# Mutations in a minibinder against ribosomal RNA small subunit methyltransferase D

The starting design was an 81-residue helical minibinder modelled against ribosomal RNA small subunit methyltransferase D from Gammaproteobacteria.

Target sequence: MKSRSELRIIGGQWRGRRLSFTAAEGLRPTLDRYRETLFNWLMFDVEGARCLDLFAGSGALGLEALSRGARYVDFVDANKQVTQSIRQHLQTLACTRARVHHLPAQTWLKQQAECAAEPYDLIFLDPPFHQDLLQPCLYLLEYGGFIGPNTKLYLEAESDFPPAQLPEHWRILKQKTAKNKIFLLLECPQPRTLQGKSVT

Starting design: QKEITEWQKKEIKKMIKRLERFAKSKGIKGFDRKLRRKLERLLKRYARYGELKTEEDFEEFYELVVEYLEERAEMREEREQ

Structure prediction before any mutation:
């Protein structure tokens, strides 16, 4: 028996729209209150932004960004049912400002880096807990050319997330702790490349 | 197609003036014509989509924008060092 969950779009063009999806594989959307907090932090950053939702899940973050005026969102998720659900939502919303990729995050990042990746303005990182996916993805994001000096990254983690897992040259712009989660807004002002030079 | 009310138009203008005075009184640089236009566009979008309905809504957004302005000023100082 499949359980069904509901995603509510909080603000922007699709404010109040409700989208149902299968809650397969246990990923729950970020609570409405925390999504609202994030997009208040990003109040001046979302409009016109190129966004990456690297562990898309329900698509809550990427869909909210699109509703609030993001120029484009790439959704990445390893689960087929998840990516099909996001595609159906985009069709329901009549939205062409997105692409959905059914691939593991590391695989997708490696493929895009081979094609001369361009920086994103916003990157959303909500990796599954306890699978050690964060560190390899942070490396690929920085050295693969996905991060520019104005890129902001959002990370959801367990509340016991060790700060040492972030590279030392990255900065925490915002932080909020709630129950068993920590929410971080990050930047990397001088991103490194494989040749060791900063991206201007 | 949603339209913003005349009350919302007035409140947006008042809020932008209030923010300009705040920035000036605190010596915050960077509240220029470009940022003012971006802010006006943003507030009109929020109002159009039902996010600025009450005086309390406007006060909440004022506080968010004040925080943004202060943080932006701090970040500019840090980068110059």
């Amino acid at each position: 028996m499949k359980s069904r969950s509901e995603l509510r779009i909080i603000g922007g063009q699709w404010r109040g729209r409700r989208l149902s999806f299968t809650a397969a594989e246990g990923l729950r959307p970020t609570l409405d209150r925390y999504r609202e907090t994030l997009f208040n932090w990003l109040m001046f950053d979302v409009e016109g932004a190129r966004c990456l939702d690297l562990f898309a899940g329900s698509g809550a973050l990427g869909l909210e960004a699109l509703s609030r005026g993001a120029r484009y969102v790439d959704f990445v998720d390893a689960n087929k049912q998840v990516t099909q659900s996001i595609r159906q939502h985009l069709q329901t919303l009549a939205c062409t400002r997105a692409r959905v990729h059914h691939l593991p995050a590391q695989t997708w990042l490696k493929q895009q880096a081979e094609c001369a990746a361009e920086p994103y303005d916003l990157i959303f990182l909500d990796p599954p807990f306890h699978q050690d996916l964060l560190q390899p993805c942070l490396y690929l994001l920085e050295y693969g050319g996905f991060i520019g000096p104005n890129t902001k990254l959002y990370l959801e983690a367990e509340s016991d997330f060790p700060p040492a897992q972030l590279p030392e040259h990255w900065r925490i712009l915002k932080q909020k702790t709630a129950k068993n989660k920590i929410f971080l807004l990050l930047e990397c002002p001088q991103p490194r490349t494989l040749q060791g030079k900063s991206v201007t | 197609q949603k339209e913003i009310t005349e009350w919302q138009k007035k409140e947006i203008k008042k809020m932008i003036k209030r923010l300009e005075r705040f920035a000036k009184s605190k010596g915050i640089k960077g509240f220029d014509r470009k940022l003012r236009r971006k802010l006006e566009r943003l507030l009109k979008r929020y109002a159009r989509y039902g996010e600025l309905k009450t005086e309390e809504d406007f006060e909440e957004f004022y506080e968010l924008v004040v925080e943004y302005l202060e943080e932006r000023a701090e970040m500019r100082e840090e980068r110059e060092q």

The binder's second and third helices lay against target Asn40, Met43 and Phe44, with binder Leu35, Lys38, Leu39, Leu42, Val65 and Tyr68 surrounding Phe44. Binder Tyr49 and Glu51 met the target loop around Gly12, while the far end of the third helix formed salt bridges with target Arg171, Lys174 and Glu187. All structures and binding outcomes here were computed rather than measured.

## Trial 1: L42F and Y49H

L42F with Y49H gave a far poorer predicted binder than the starting design. Binder Leu42 had rested against target Met43 and Phe44, and Tyr49 against Gly12 and Gln13. The mutant could not be placed reliably, and the two mutations' effects were inseparable here.

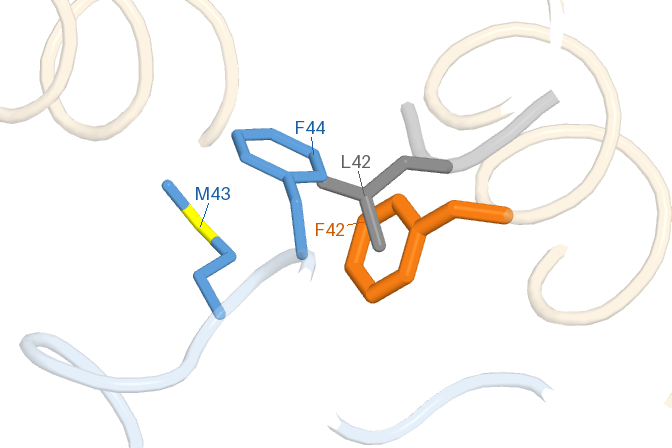
L42F near target Met43 and Phe44, with the old side chain gray, the new one orange and target residues blue. Throughout, dashed lines are the polar contacts of just the one model drawn; the description keeps to bonds found in a majority of the models.

## Trial 2: L35M

With L35M, the design was predicted to bind more weakly than the running best, still the starting design. Leucine and methionine both touched target Phe44, so the contacts did not explain the decline.

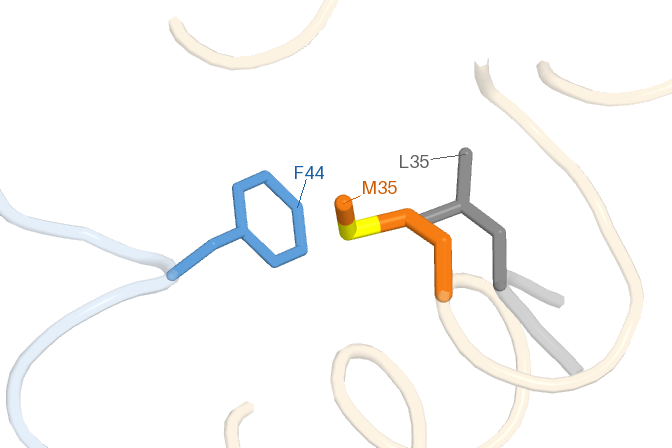
L35M beside target Phe44.

## Trial 3: R41K

R41K made a poorer predicted binder. Binder Arg41 had formed a salt bridge with target Glu47, and the mutant's placement was uncertain. Lysine keeps the charge, but its shorter reach and lack of a guanidinium group may have suited this pairing less well.

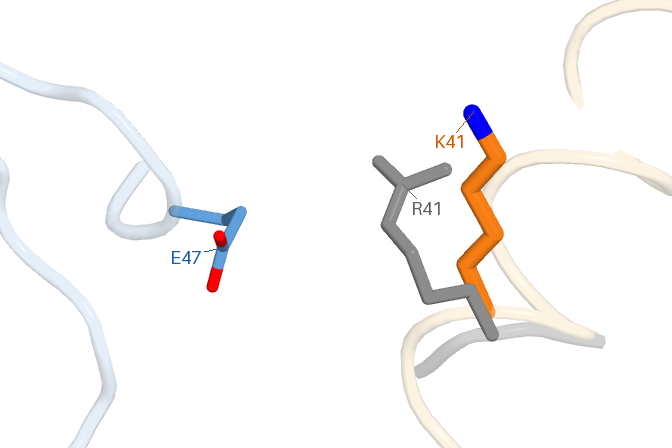
R41K near target Glu47.

## Trial 4: Y49S and L64Y

The design carrying Y49S and L64Y was predicted to bind far more weakly. Serine removed the ring that had met target Gly12 and Gln13, while tyrosine added bulk where binder Leu64 had fitted against target Asn40 and Met43. Either could explain why no dependable binding arrangement emerged.

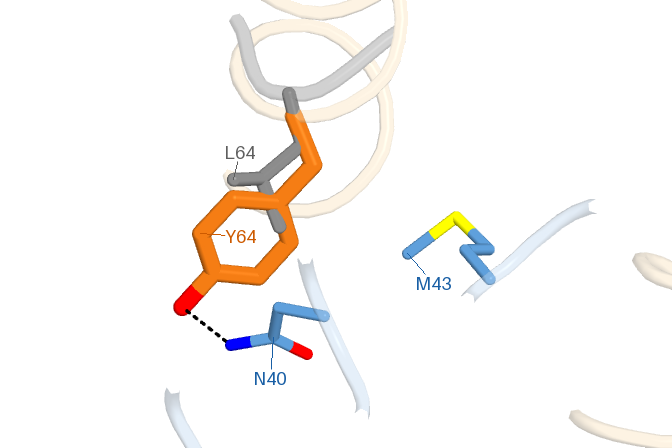
L64Y near target Asn40 and Met43.

## Trial 5: Y46W, Y49D and Y68I

Together, Y46W, Y49D and Y68I produced a much poorer predicted binder. Binder Tyr46 had only grazed target Met43 and Arg68, whereas Tyr49 had lain against the Gly12 loop and Tyr68 against Phe44. Losing the latter two rings may have mattered, but the model was too uncertain to show new contacts.

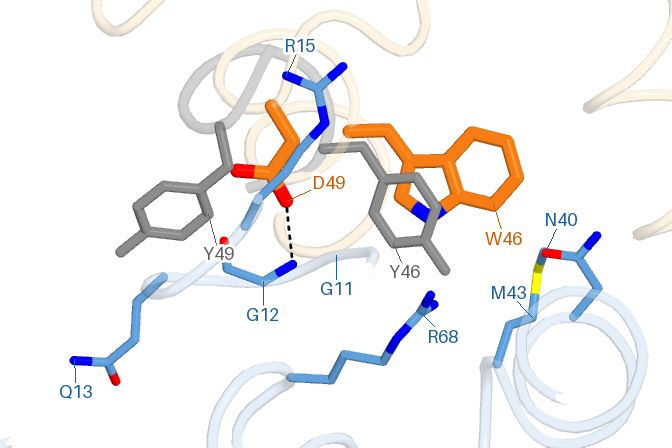
Y49D and Y46W with target residues including Gly12, Gln13, Met43 and Arg68.

## Trial 6: M75R

M75R yielded a better predicted binder and became the running best. In the third helix, binder Met75 had touched target Leu173. Arginine instead formed a salt bridge with target Glu187, which binder Arg79 relinquished. The new pairing may have outweighed both the nearby positive charge of target Arg171 and the loss of binder Leu35's contact with Phe44.

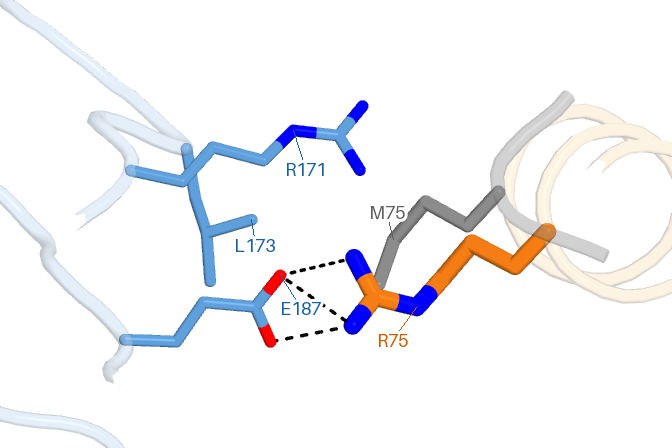
M75R among target Arg171, Leu173 and Glu187.

## Trial 7: E51N and E78W

Predicted binding was far weaker with E51N and E78W. Binder Glu51 had hydrogen-bonded to the backbone of target Gly12 and touched Gly11 and Arg15, while Glu78 had paired with target Arg171. No credible complex emerged, possibly because both mutations removed a negative charge near a target arginine.

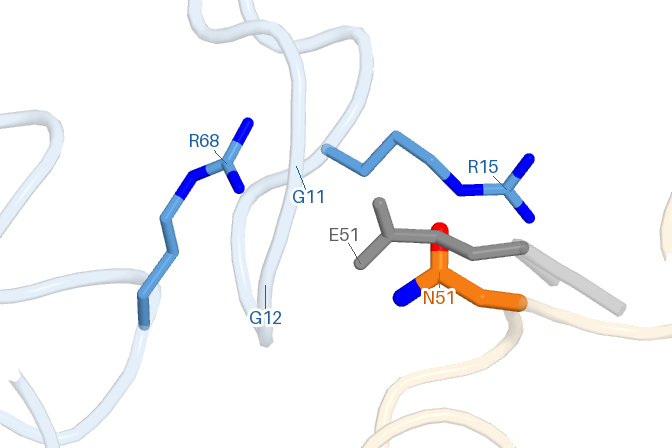
E51N near target Gly11, Gly12, Arg15 and Arg68.

## Trial 8: L42F

L42F alone made a far poorer predicted binder, with no reliable placement on the target. Leucine's snug position against target Met43 and Phe44 probably left too little room for a rigid ring. This suggested that L42F could have been enough to cause the decline in trial 1.

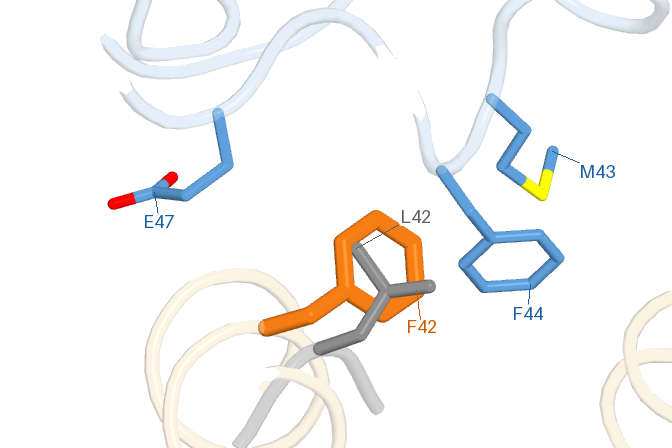
L42F near target Met43, Phe44 and Glu47.

## Trial 9: L35M and Y49H

The combination of L35M and Y49H was predicted to bind more weakly. Binder Met35 reached target Phe44, which Leu35 no longer did consistently, and His49 kept tyrosine's contacts with Gly12 and Gln13. Binder Arg45 traded its hydrogen bond to the target Ser67 backbone for a salt bridge with Glu47, and Arg75 lost target Glu187. These losses may have offset the gains.

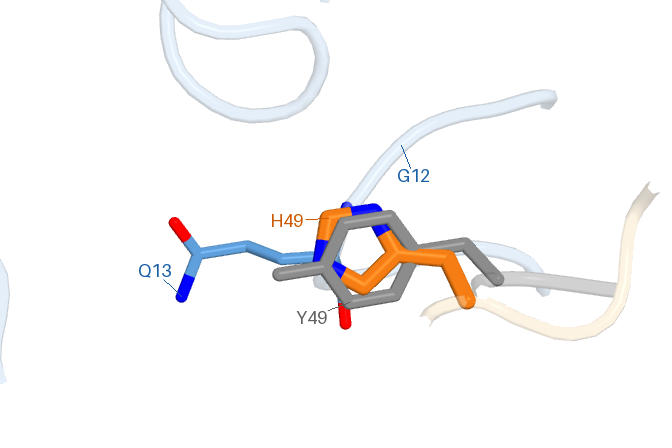
Y49H beside target Gly12 and Gln13.

## Trial 10: R45Y, R75K and E78Y

R45Y, R75K and E78Y left the design a much poorer predicted binder. Binder Arg45 had hydrogen-bonded to the backbone of target Ser67 and Arg68, while Arg75 and Glu78 had paired with target Glu187 and Arg171, respectively. With all these polar partners altered and the resulting complex uncertain, no single cause stood out.

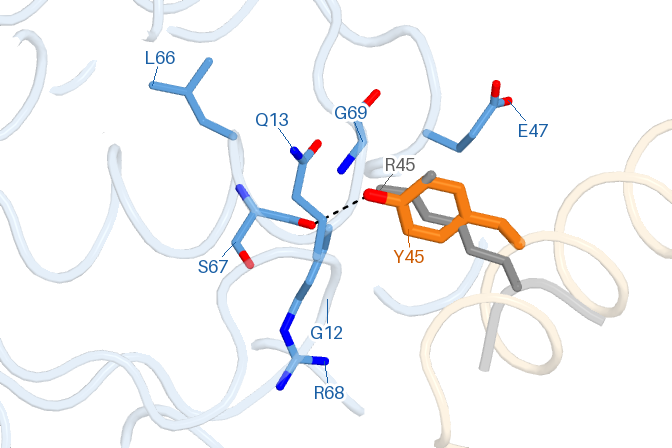
R45Y near target residues including Glu47, Ser67 and Arg68.

## Trial 11: Y49H and F61R

With Y49H and F61R, the design was predicted to bind more tightly, and both were carried forward. Binder His49 stayed against target Gly12 and Gln13 and added a hydrogen bond to the Gln13 backbone. Arg61 gave up phenylalanine's contact with target Met43 without finding a lasting partner. Binder Leu35 regained Phe44, although Arg45, Glu67 and Arg75 lost polar contacts with target Ser67, Lys174 and Glu187, respectively. The new hydrogen bond may have helped, but Y49H had also appeared in poorer variants and could not be credited alone.

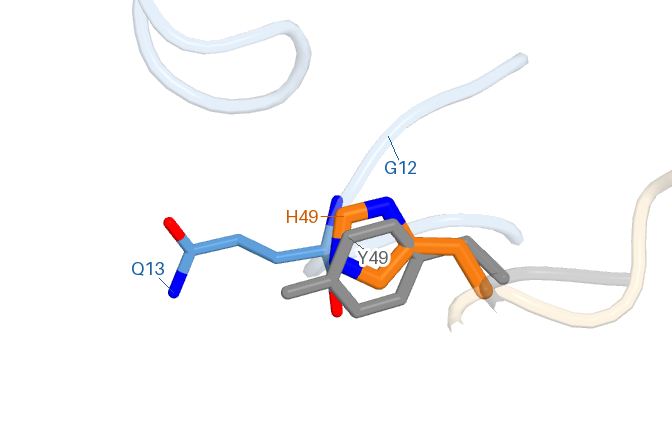
Y49H next to target Gly12 and Gln13.

## Trial 12: L35Q and R75V

A far poorer predicted binder resulted from L35Q and R75V. Polar Gln35 did not sustain leucine's contact with target Phe44, a plausible cost. Val75 kept arginine's contact with target Leu173 and removed the positive charge near Arg171. Neither that relief nor a new contact between binder Val65 and target Met43 compensated.

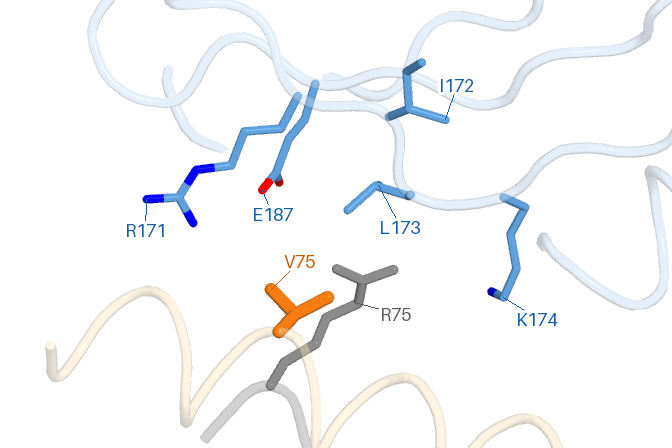
R75V near target residues including Arg171, Leu173 and Glu187.

## Trial 13: K2Q, L39T and V66A

K2Q, L39T and V66A gave a better predicted binder, the new running best. Binder positions 2 and 66 had no persistent target contact before or after, and the smaller Thr39 still touched Phe44. Binder Val65 and Tyr68 gained target Met43, and Glu67 regained its salt bridge with Lys174, while Leu35 slipped from Phe44 and Arg41 lost Glu47. Smaller side chains may have let the helices settle differently, though no mutation was isolated.

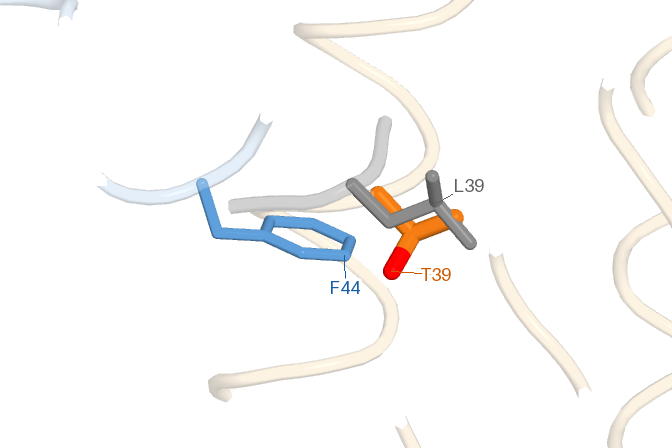
L39T beside target Phe44.

## Trial 14: Y46N, L64Q and E71Q

After Y46N, L64Q and E71Q, predicted binding was much weaker. Binder Asn46 lost tyrosine's marginal contact with target Met43, and Gln64 only brushed Asn40 and Met43, where leucine had sat firmly. Gln71 replaced a salt bridge to target Lys174 with a hydrogen bond. The Glu67 bridge to Lys174 and binder Lys38's hydrogen bond to the Phe44 backbone also disappeared. Both looser packing and lost charge pairing probably contributed.

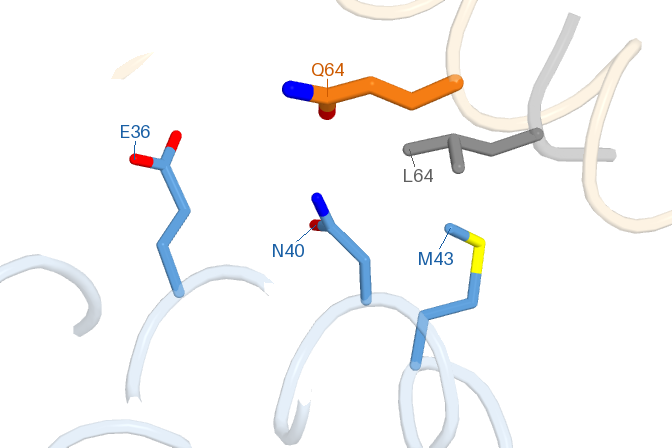
L64Q near target Glu36, Asn40 and Met43.

## Trial 15: L35M and K53D

The design with L35M and K53D was predicted to bind more tightly and became the running best. Binder Met35 lay against target Phe44, which leucine had been only skimming. Loop residue Asp53 had no consistent partner but removed a positive charge near target Arg15. Binder Arg61 gained a hydrogen bond to target Asn40, while Lys38 lost its bond to the Phe44 backbone. Since L35M had appeared in poorer variants, reduced repulsion was a plausible explanation, although methionine may also have suited the altered surroundings.

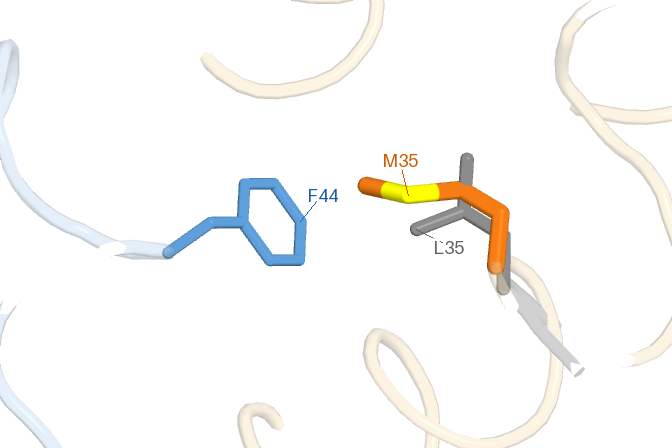
L35M next to target Phe44.

## Trial 16: E51K and R75G

E51K with R75G was a far poorer predicted binder, without a trustworthy binding arrangement. Lysine put a positive charge near target Arg15, where glutamate had hydrogen-bonded to the Gly12 backbone. Glycine removed binder Arg75's charge near target Lys152 and Arg171, but may have destabilized the third helix.

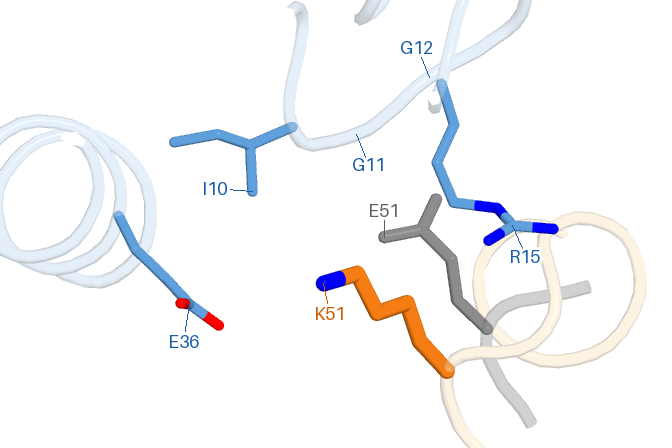
E51K near target residues including Gly11, Gly12 and Arg15.

## Trial 17: R45G and E67Y

The variant with R45G and E67Y was predicted to bind much more weakly. Gly45 lost arginine's packing and salt bridge with target Glu47, and Tyr67 scarcely reached target Lys174, glutamate's former partner. Binder Val65 also lost Met43. The missing charge pairs, and perhaps a glycine within the second helix, could account for the decline.

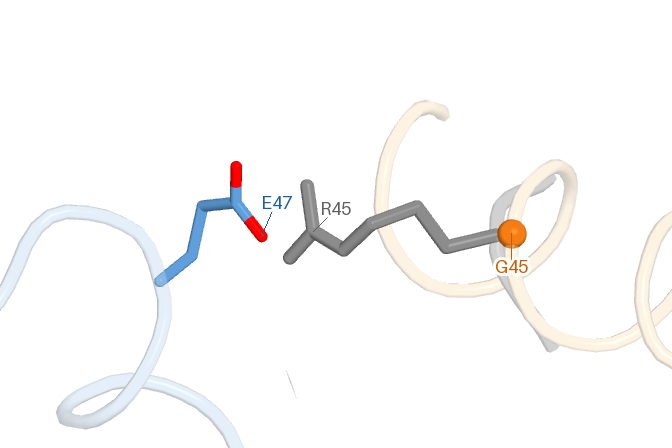
R45G near target Glu47.

## Trial 18: E71D

E71D left predicted binding essentially unchanged, and the running best was kept. The shorter aspartate preserved the salt bridge with target Lys174, although binder Val65 and Tyr68 lost Met43. Charge appeared to matter more here than length.

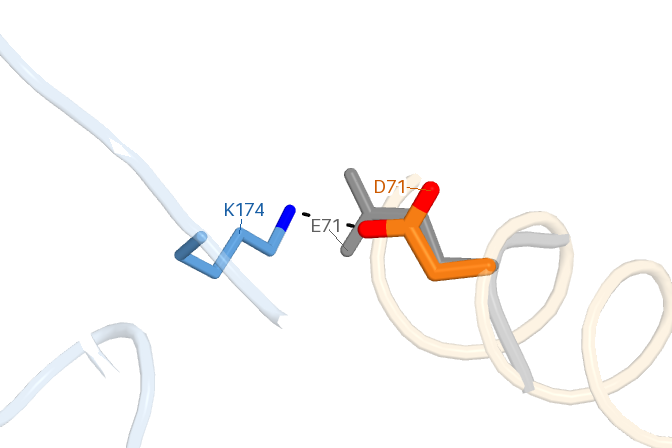
E71D beside target Lys174.

## The final design

The best design came from trial 15 and carried K2Q, L35M, L39T, Y49H, K53D, F61R, V66A and M75R. It was a far better predicted binder than the start, with a confidently modelled interface.

Final design: QQEITEWQKKEIKKMIKRLERFAKSKGIKGFDRKMRRKTERLLKRYARHGELDTEEDFEERYELVAEYLEERAERREEREQ

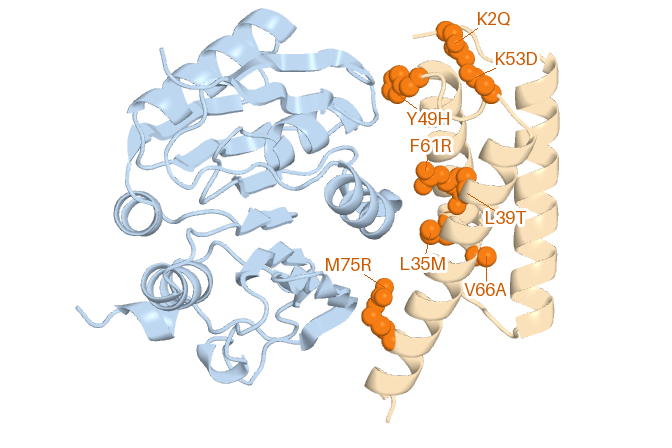
The final complex, with the target pale blue, the binder pale orange and side chains that differ from the start as orange spheres.

## What the target wanted from a binder

The predictions favored close, largely nonpolar packing around target Met43 and Phe44, supplied by binder Met35, Thr39, Leu42, Val65 and Tyr68, with Lys38 alongside and Leu64 against target Asn40. Phenylalanine at 42 was strongly disfavored. Variants with glutamine at 35 or 64, or tyrosine at 64, also fared poorly, though all carried other mutations.

Around this patch, the predictions favored complementary polar groups: binder Arg45 facing target Glu47, Arg61 reaching Asn40, and acidic residues at 67 and 71 facing Lys174, with glutamate or aspartate serving at 71. Arginine outperformed lysine at 41 and methionine at 75, although neither arginine kept its salt bridge in the final model. At the target's Gly12 loop, the better predicted binders had a ring at 49 and glutamate at 51, and the best had no positive charge at 53. The combined mutations argued, more tentatively, against lysine near target Arg15, glycine in the contacting helices and removal of the acids facing Arg171 and Lys174.